A binder for the bacterial CRISPR protein Csm2 faces a chemically mixed surface. Helices and neighboring loops place acidic and basic side chains among aromatic rings, so a partner must cover nonpolar patches without leaving the nearby charges unsatisfied. All structures and binding effects here come from calculation rather than experiment.

Target sequence: MHCTAGAVITKRRNSMGFYYDDAGNLRDGLLDKDAEQYAISFVNDREKQLNSNQLRRFYNECKSLERRFEFSCQQSNDEQSQEIAFLKVLPLLKMLKAKVSYATNPSNKKIPQSFAKWLNSSIDEVNNEQDFRAFLLSFEAVVGFCYGNGIAKVR

Starting binder: DEEERLYNALLQKLFDMSRGFNRQLEEIFDEDDDDDDDDDEELERRLHPFFRSRYRAIRRVAPAFRAFYRAARNGDGFSDDLYRFLAQ

Folding the sequences together gives this model.
């Protein structure tokens, strides 16, 4: 794994937006303040509370994509290989939005709209491998805060 | 420079804290047989303390990132607490 070496070299690739600040660092609050606020809204949603079963299904899908990305990066650790690895995973990440849509089906709603909106927006903000890594860290933080804030068990 | 060095150290720390988590999580999901409700309950029992430990880990890292961002934005020297956290 060459994430730290790549992070130093790729720091210039910030986009002013959801994941990074002007200095090329992860946005302040991404992994704590904002993640906690999102998690609280998901587990306390008035219409449909997020439960652990659905949360882990979506999170496991993202971890599967991470494994595919890392496997492709192991072919070479140069910047071009990481970009190619990301481009291979990007369509699969976009397909996750279809699963989000099915999970918000009004006749059999499985997740709250707040979680669906957050996940869709977070995916939409991923434009390169750095964004993908930030997305994964952000989702991991949200999962942790869901469990720390009393996510509903099994249904 | 020092700012970049500390930022990369914080990222490496975050990665190291996640390393064992990712492998253990994969093993738990690989052992899952079906979507049976009983299996889901047992899986949740194994996963709940696991994700709670992840929550605690994130809470330990967040103050270091906030200290970093404050010092980097202001141009101030970085705190001894930040260096101590990174040395662990």
């Amino acid at each position: 794994m060459h994430c730290t070496a790549g992070a130093v070299i790729t720091k210039r690739r910030n986009s002013m937006g959801f994941y990074y600040d002007d200095a090329g660092n992860l946005r302040d609050g991404l992994l704590d303040k904002d993640a906690e606020q999102y998690a609280i809204s998901f587990v306390n949603d008035r219409e449909k509370q997020l439960n652990s079963n659905q949360l882990r299904r979506f999170y496991n899908e993202c971890k599967s994509l991470e494994r595919r990305f890392e496997f492709s990066c192991q072919q070479s650790n140069d910047e071009q290989s990481q970009e190619i690895a990301f481009l291979k995973v990007l369509p699969l990440l976009k397909m996750l939005k279809a699963k989000v849509s099915y999970a918000t089906n009004p006749s059999n709603k499985k997740i709250p709209q707040s979680f669906a909106k957050w996940l869709n927006s977070s995916i939409d903000e991923v434009n390169n491998e750095q964004d993908f890594r930030a997305f994964l860290l952000s989702f991991e933080a949200v999962v942790g805060f869901c469990y720390g804030n009393g996510i509903a068990k099994v249904r | 420079d020092e700012e970049e060095r500390l930022y990369n150290a914080l990222l490496q720390k975050l990665f190291d804290m996640s390393r064992g988590f990712n492998r253990q999580l994969e093993e738990i999901f690989d052992e899952d047989d079906d979507d049976d409700d009983d299996d889901d309950e047992e899986l949740e029992r194994r996963l709940h303390p696991f994700f709670r430990s992840r929550y605690r880990a994130i809470r330990r890292v967040a103050p270091a990132f906030r200290a970093f961002y404050r010092a980097a934005r202001n141009g101030d020297g970085f705190s001894d607490d930040l260096y101590r956290f990174l040395a662990q």

This 88-residue minibinder has no reliably predicted placement on the target. Each mutant is built from the best design so far, called the template, and compared with it.

## Mutant 1: Ile58→Ser

The binder is altered by Ile58→Ser, and its predicted grip on the target tightens. A defined complex now emerges, with the serine, on the binder's second helix, resting against the target's Phe145. A small side chain may let the helix approach this ring more closely, though there is no dependable earlier pose for comparison. The mutant becomes the template.

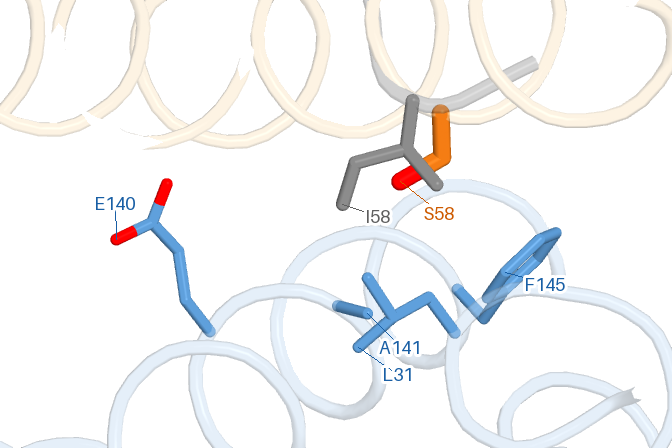
Ile58→Ser near the target's Leu31, Glu140, Ala141 and Phe145, with the old side chain gray, the new one orange and target residues blue. Only one of the repeated predictions is pictured each time, with dashes for its possible hydrogen bonds; a bond that most other predictions lack is treated as absent in the text.

## Mutant 2: Leu43→Phe

With Leu43→Phe, the binder likely ranks below the template. The leucine, in the second helix, only grazes the target's Arg56, and with phenylalanine the placement becomes uncertain. So light a contact does not explain the loss. Leucine stays.

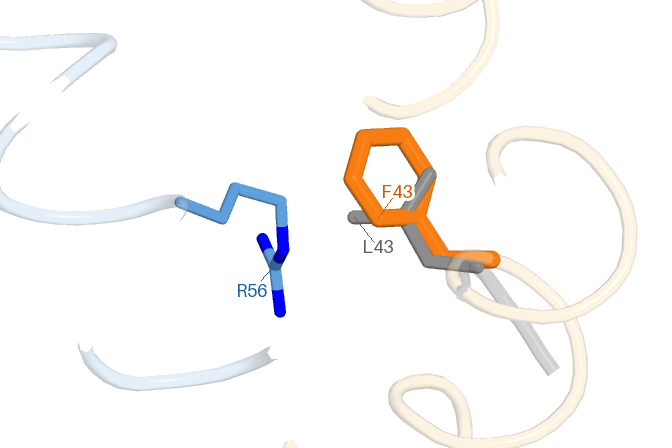
Leu43→Phe beside the target's Arg56.

## Mutant 3: Glu41→Met

Should the binder carry Glu41→Met, its affinity is expected to fall. The second-helix glutamate brushes the target's Arg155, whereas the mutant finds no convincing pose. Removing a negative charge near an arginine may cost some attraction, and the edit is dropped.

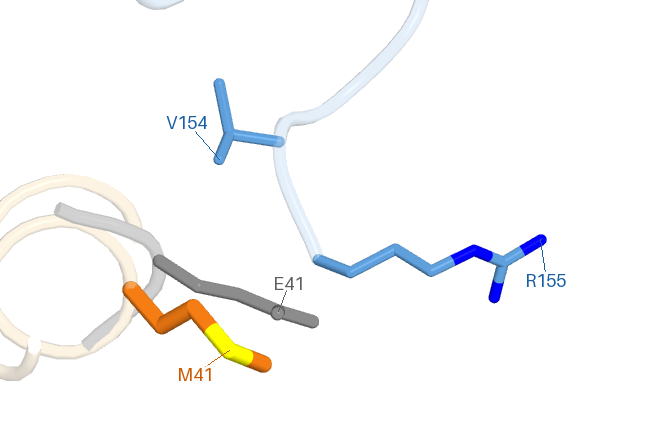
Edit Glu41→Met near the target's Val154 and Arg155.

## Mutant 4: Gln12→Ser and Arg73→Asn

For Gln12→Ser with Arg73→Asn, the computed call is worse. On the first helix, position 12 gives up a faint contact with the target's Ile9. On the second, neutral asparagine cannot keep the salt bridge to the target's Asp28, although the binder's Arg66 takes up that partner. The broken bridge is a plausible cause, but the edits are not tested separately. Neither is kept.

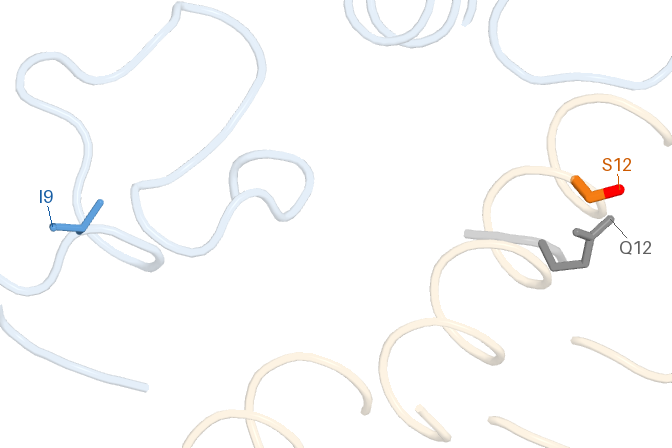
Gln12→Ser beside the target's Ile9.

## Mutant 5: Phe65→Leu

Carrying Phe65→Leu, the binder is predicted to bind far better than the template. The phenylalanine has no persistent target contact, while leucine packs from the second helix against the target's Asp32. Meanwhile the binder's Ala62 leaves Asp32, and its Leu14 leaves the target's Leu137. This exchange hardly accounts for so large a gain; the smaller side chain may let the helices seat better. The mutant is the new template.

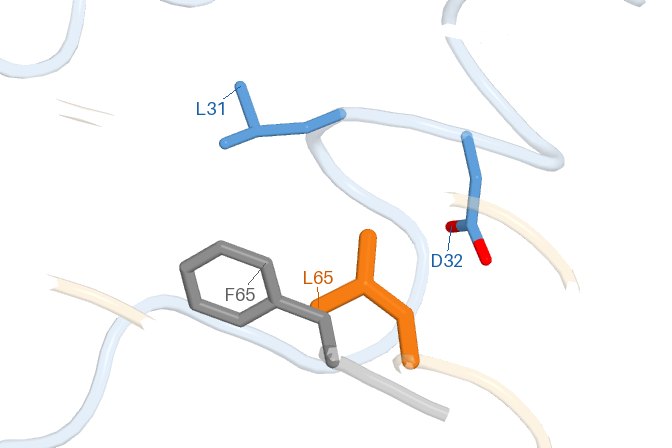
Phe65→Leu near the target's Leu31 and Asp32.

## Mutant 6: Phe21→Met

Modelled binding after Phe21→Met is much weaker. The ring, on the first helix, lies against the target's Tyr59 and Glu140, but methionine barely reaches Glu140. The binder's Leu65 also loses its packing, and its Arg19 approaches the like-charged target Arg133, despite new contacts from binder Leu14 and Asn22. A flexible chain seems a poor substitute for a broad, rigid face here, and Phe21 remains.

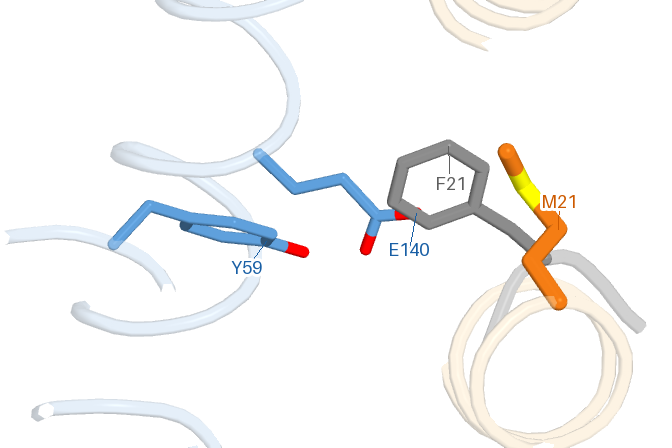
Phe21→Met with the target's Tyr59 and Glu140.

## Mutant 7: Tyr69→Asp

Tyr69→Asp alters the second helix, and the predicted grip loosens. Tyrosine hydrogen-bonds to the backbone of the target's Leu26 and packs on its Asp28. Aspartate does neither and sets a negative charge beside Asp28, which probably repels it. The binder's Leu65 also lets go of the target's Asp32, while binder Glu26 and Ala62 gain contacts. The template is unchanged.

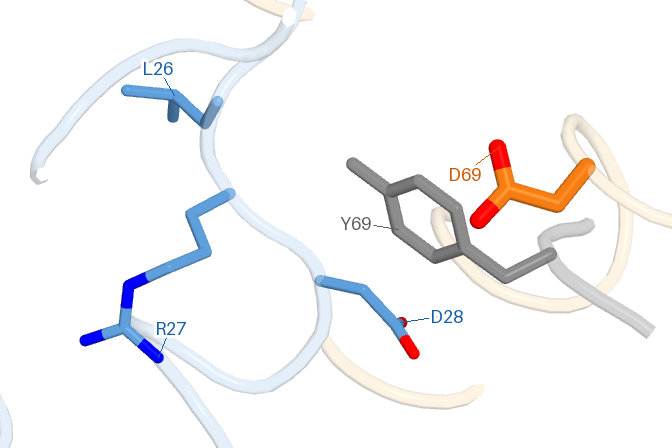
Tyr69→Asp beside the target's Leu26, Arg27 and Asp28.

## Mutant 8: Phe15→Leu and Arg52→Glu

With Phe15→Leu and Arg52→Glu, the binder likely ranks above the template. Leu15, on the first helix, keeps the contact with the target's Leu137 but not with its Ile9. Glu52, on the second, only skims the target's Tyr147, where arginine offers packing and a backbone hydrogen bond. Elsewhere, the binder's Asn22 gains a hydrogen bond to the target's Glu140, and binder Leu11 loosens from target Leu26. Both edited sites lose contact, so the benefit may be indirect, and neither edit can be credited alone. Both enter the template.

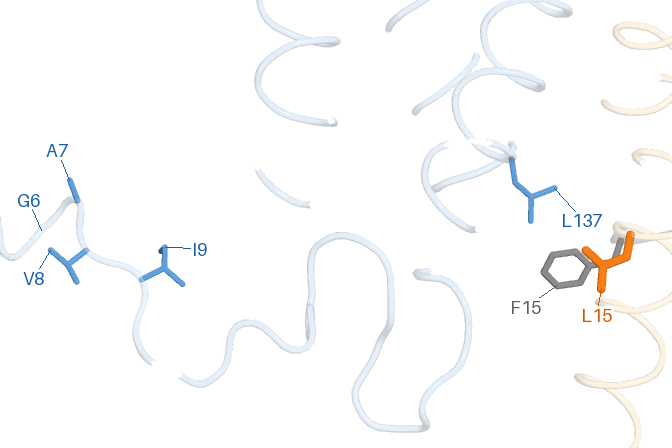
Phe15→Leu near the target's Val8, Ile9 and Leu137.

## Mutant 9: Asp32→Ala

Should the binder carry Asp32→Ala, its predicted affinity holds about steady. Neither side chain at this first-helix position makes a lasting target contact, so the charge appears dispensable. The edit is not adopted.

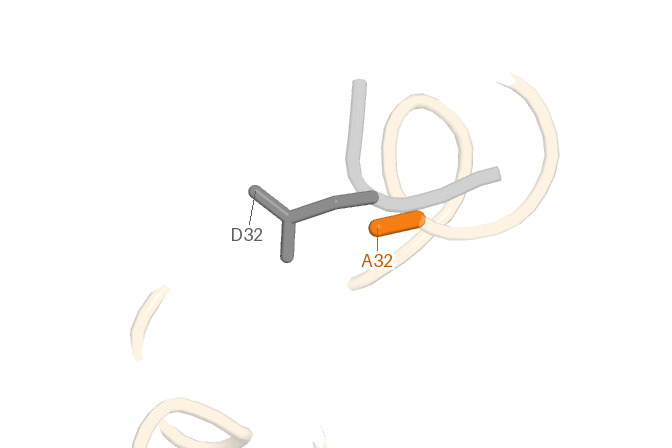
The binder's Asp32→Ala, with no target residue close enough to draw.

## Mutant 10: Phe68→Thr

For Phe68→Thr, the computed call is far worse. The second-helix ring scarcely touches the target's Asn25, yet with threonine the complex has no dependable pose. Target contacts do not explain this. The ring may support the binder's own fold, which a small, β-branched residue could unsettle. Phe68 stays.

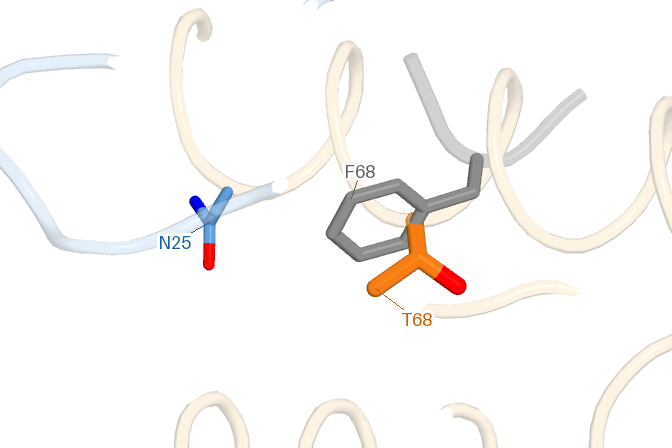
Phe68→Thr near the target's Asn25.

## Mutant 11: Asn8→Ala and Phe29→Glu

Carrying Asn8→Ala and Phe29→Glu, both in the first helix, the binder is expected to bind much like the template. Position 8 has no steady partner before or after. Position 29 trades packing on the target's Asn60 for a hydrogen bond to it. The binder's Glu26 gains a salt bridge to the target's Arg67, while binder Leu25 slips off target Tyr59. Gains and losses may cancel, and neither edit is retained.

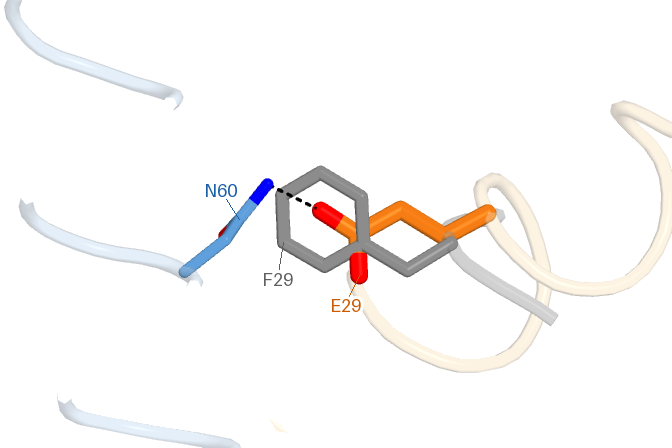
Phe29→Glu beside the target's Asn60.

## Mutant 12: Leu11→Tyr and Leu43→Phe

Predicted binding after Leu11→Tyr and Leu43→Phe is about the same. The larger rings turn glancing contacts into packing, Tyr11 on the target's Leu26 and Phe43 on its Arg56, but binder Leu25 loses target Tyr59. Phe43, unfavorable in mutant 2, is tolerated here, perhaps owing to the changed template or to Tyr11. Both leucines remain.

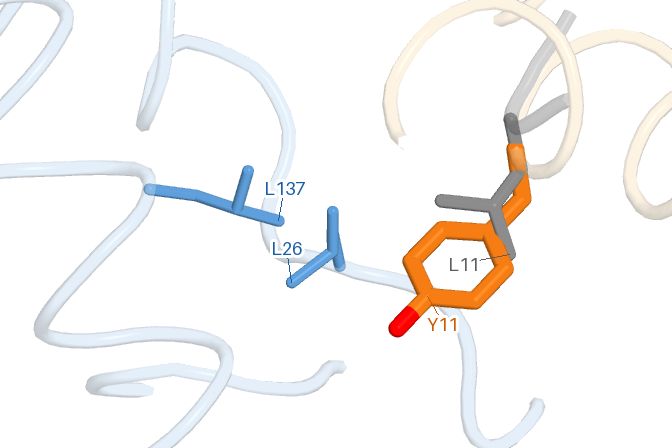
Leu11→Tyr near the target's Leu26 and Leu137.

## Mutant 13: Phe29→Glu

The binder is altered by Phe29→Glu alone, and its modelled grip stays much as it was. The hydrogen bond to the target's Asn60 and the salt bridge to its Arg67 recur, while binder Leu25 and Glu44 lose packing on target Tyr59 and Tyr147, respectively. Asn60 apparently accepts either a ring or a polar partner. The template keeps Phe29.

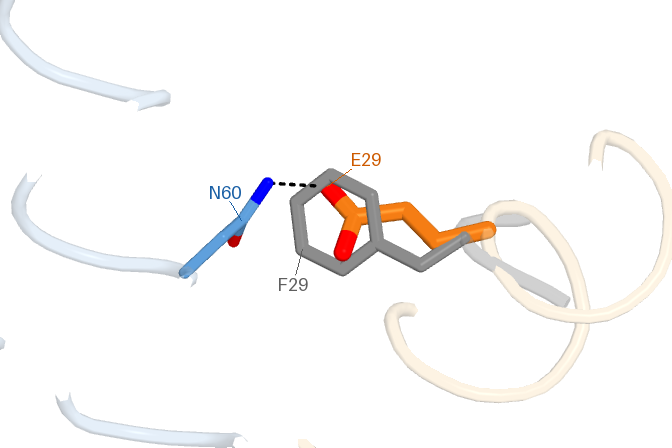
The single edit Phe29→Glu with the target's Asn60.

## Mutant 14: Arg66→Asp

With Arg66→Asp, the binder likely ranks alongside the template. The second-helix arginine lightly touches the target's Asp32, whereas aspartate forms a salt bridge with the adjacent Lys33. Binder Leu25 again loses target Tyr59. With opposite charges side by side, this part of the target seems to accommodate either sign. The edit is set aside.

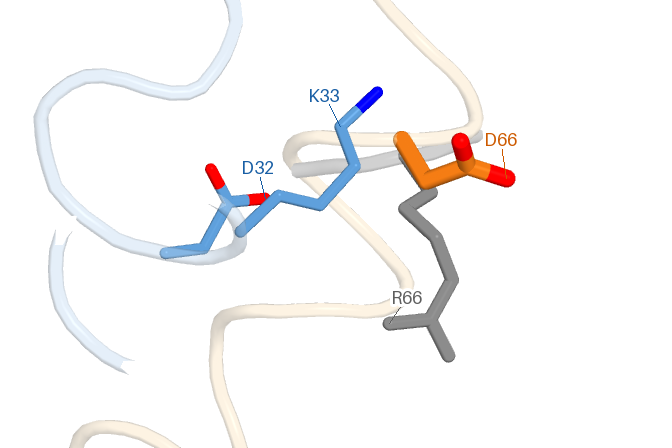
Arg66→Asp near the target's Asp32 and Lys33.

## Mutant 15: Leu43→Asn and Arg66→Leu

Should the binder carry Leu43→Asn and Arg66→Leu, its affinity is predicted to fall sharply. The originals only brush the target's Arg56 and Asp32, respectively, yet the mutant cannot be placed with confidence. Asparagine may destabilize the second helix, or position 66 may need a polar residue; the pair cannot distinguish these possibilities. Both edits are discarded.

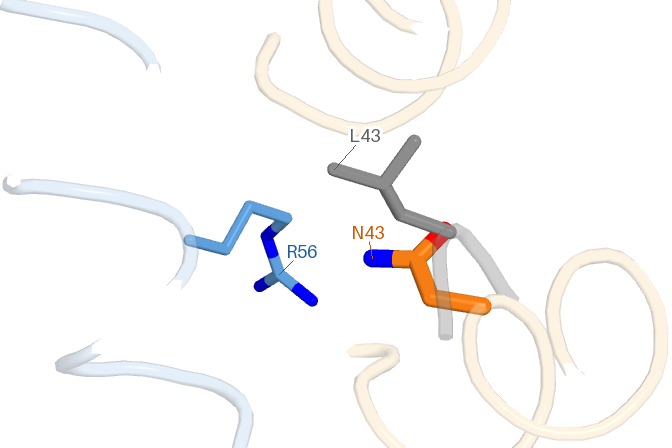
Leu43→Asn beside the target's Arg56.

## Mutant 16: Glu44→Tyr

For Glu44→Tyr, the computed call is no real difference. The second-helix glutamate hydrogen-bonds to the target's Ser52 and Tyr147 and packs on the latter. Tyrosine replaces those bonds with broader packing that extends to the target's Lys153, while binder Leu25 leaves target Tyr59. The exchange appears even, and Glu44 stays.

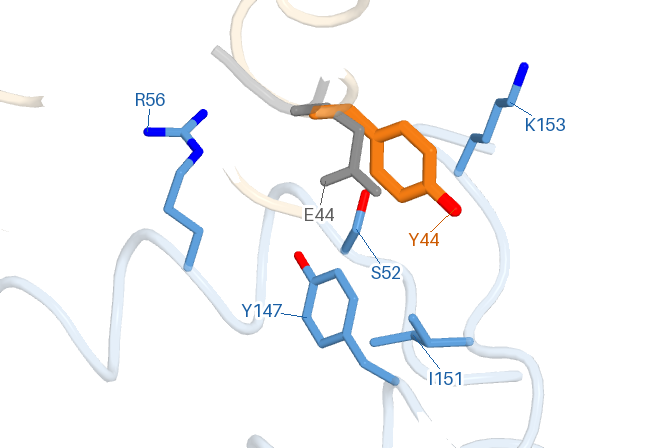
Glu44→Tyr among the target's Ser52, Arg56, Tyr147, Ile151 and Lys153.

## The resulting design

The best design is mutant 8, which carries Phe15→Leu, Arg52→Glu, Ile58→Ser and Phe65→Leu. It has a confidently modelled interface and is predicted to bind far better than the start.

Final sequence: DEEERLYNALLQKLLDMSRGFNRQLEEIFDEDDDDDDDDDEELERRLHPFFESRYRASRRVAPALRAFYRAARNGDGFSDDLYRFLAQ

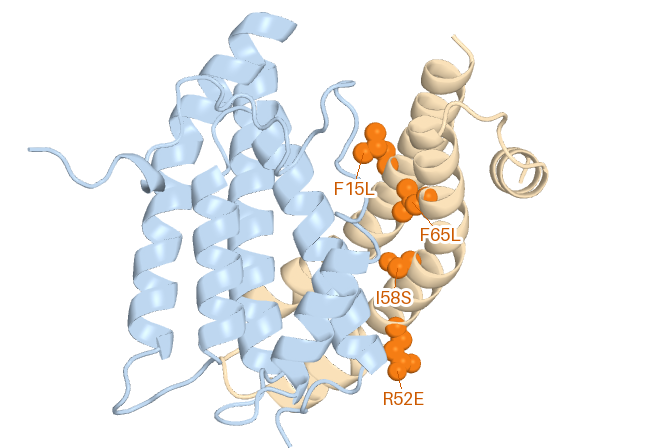
The final complex, with the target pale blue, the binder pale orange and side chains that differ from the start as orange spheres.

The predictions favor two helices that cover the target from Leu137 to Gly148. The binder's Phe51 and Tyr55, untested by edits, lay rings over the target's Val143, Gly144, Phe145 and Tyr147, with small Ser58 alongside. The target's Glu140 receives hydrogen bonds from binder Ser18 and Asn22, a salt bridge from Arg54 and packing from Phe21. At the target's Leu26–Asp32 loop, the models favor leucine at binder position 65, a hydrogen-bonding ring at 69 and, less certainly, a positive charge at 73. Binder acids at 40 and 41 face the target's Arg57 and Arg155.

Binder positions 29, 32 and 44 tolerate the replacements tried, and 66 accepts either charge, without predicted gain. The models disfavor giving up the rings at 21 and 68, removing the acid at 41, or placing a negative charge beside the target's Asp28, and they suggest caution in replacing Leu43.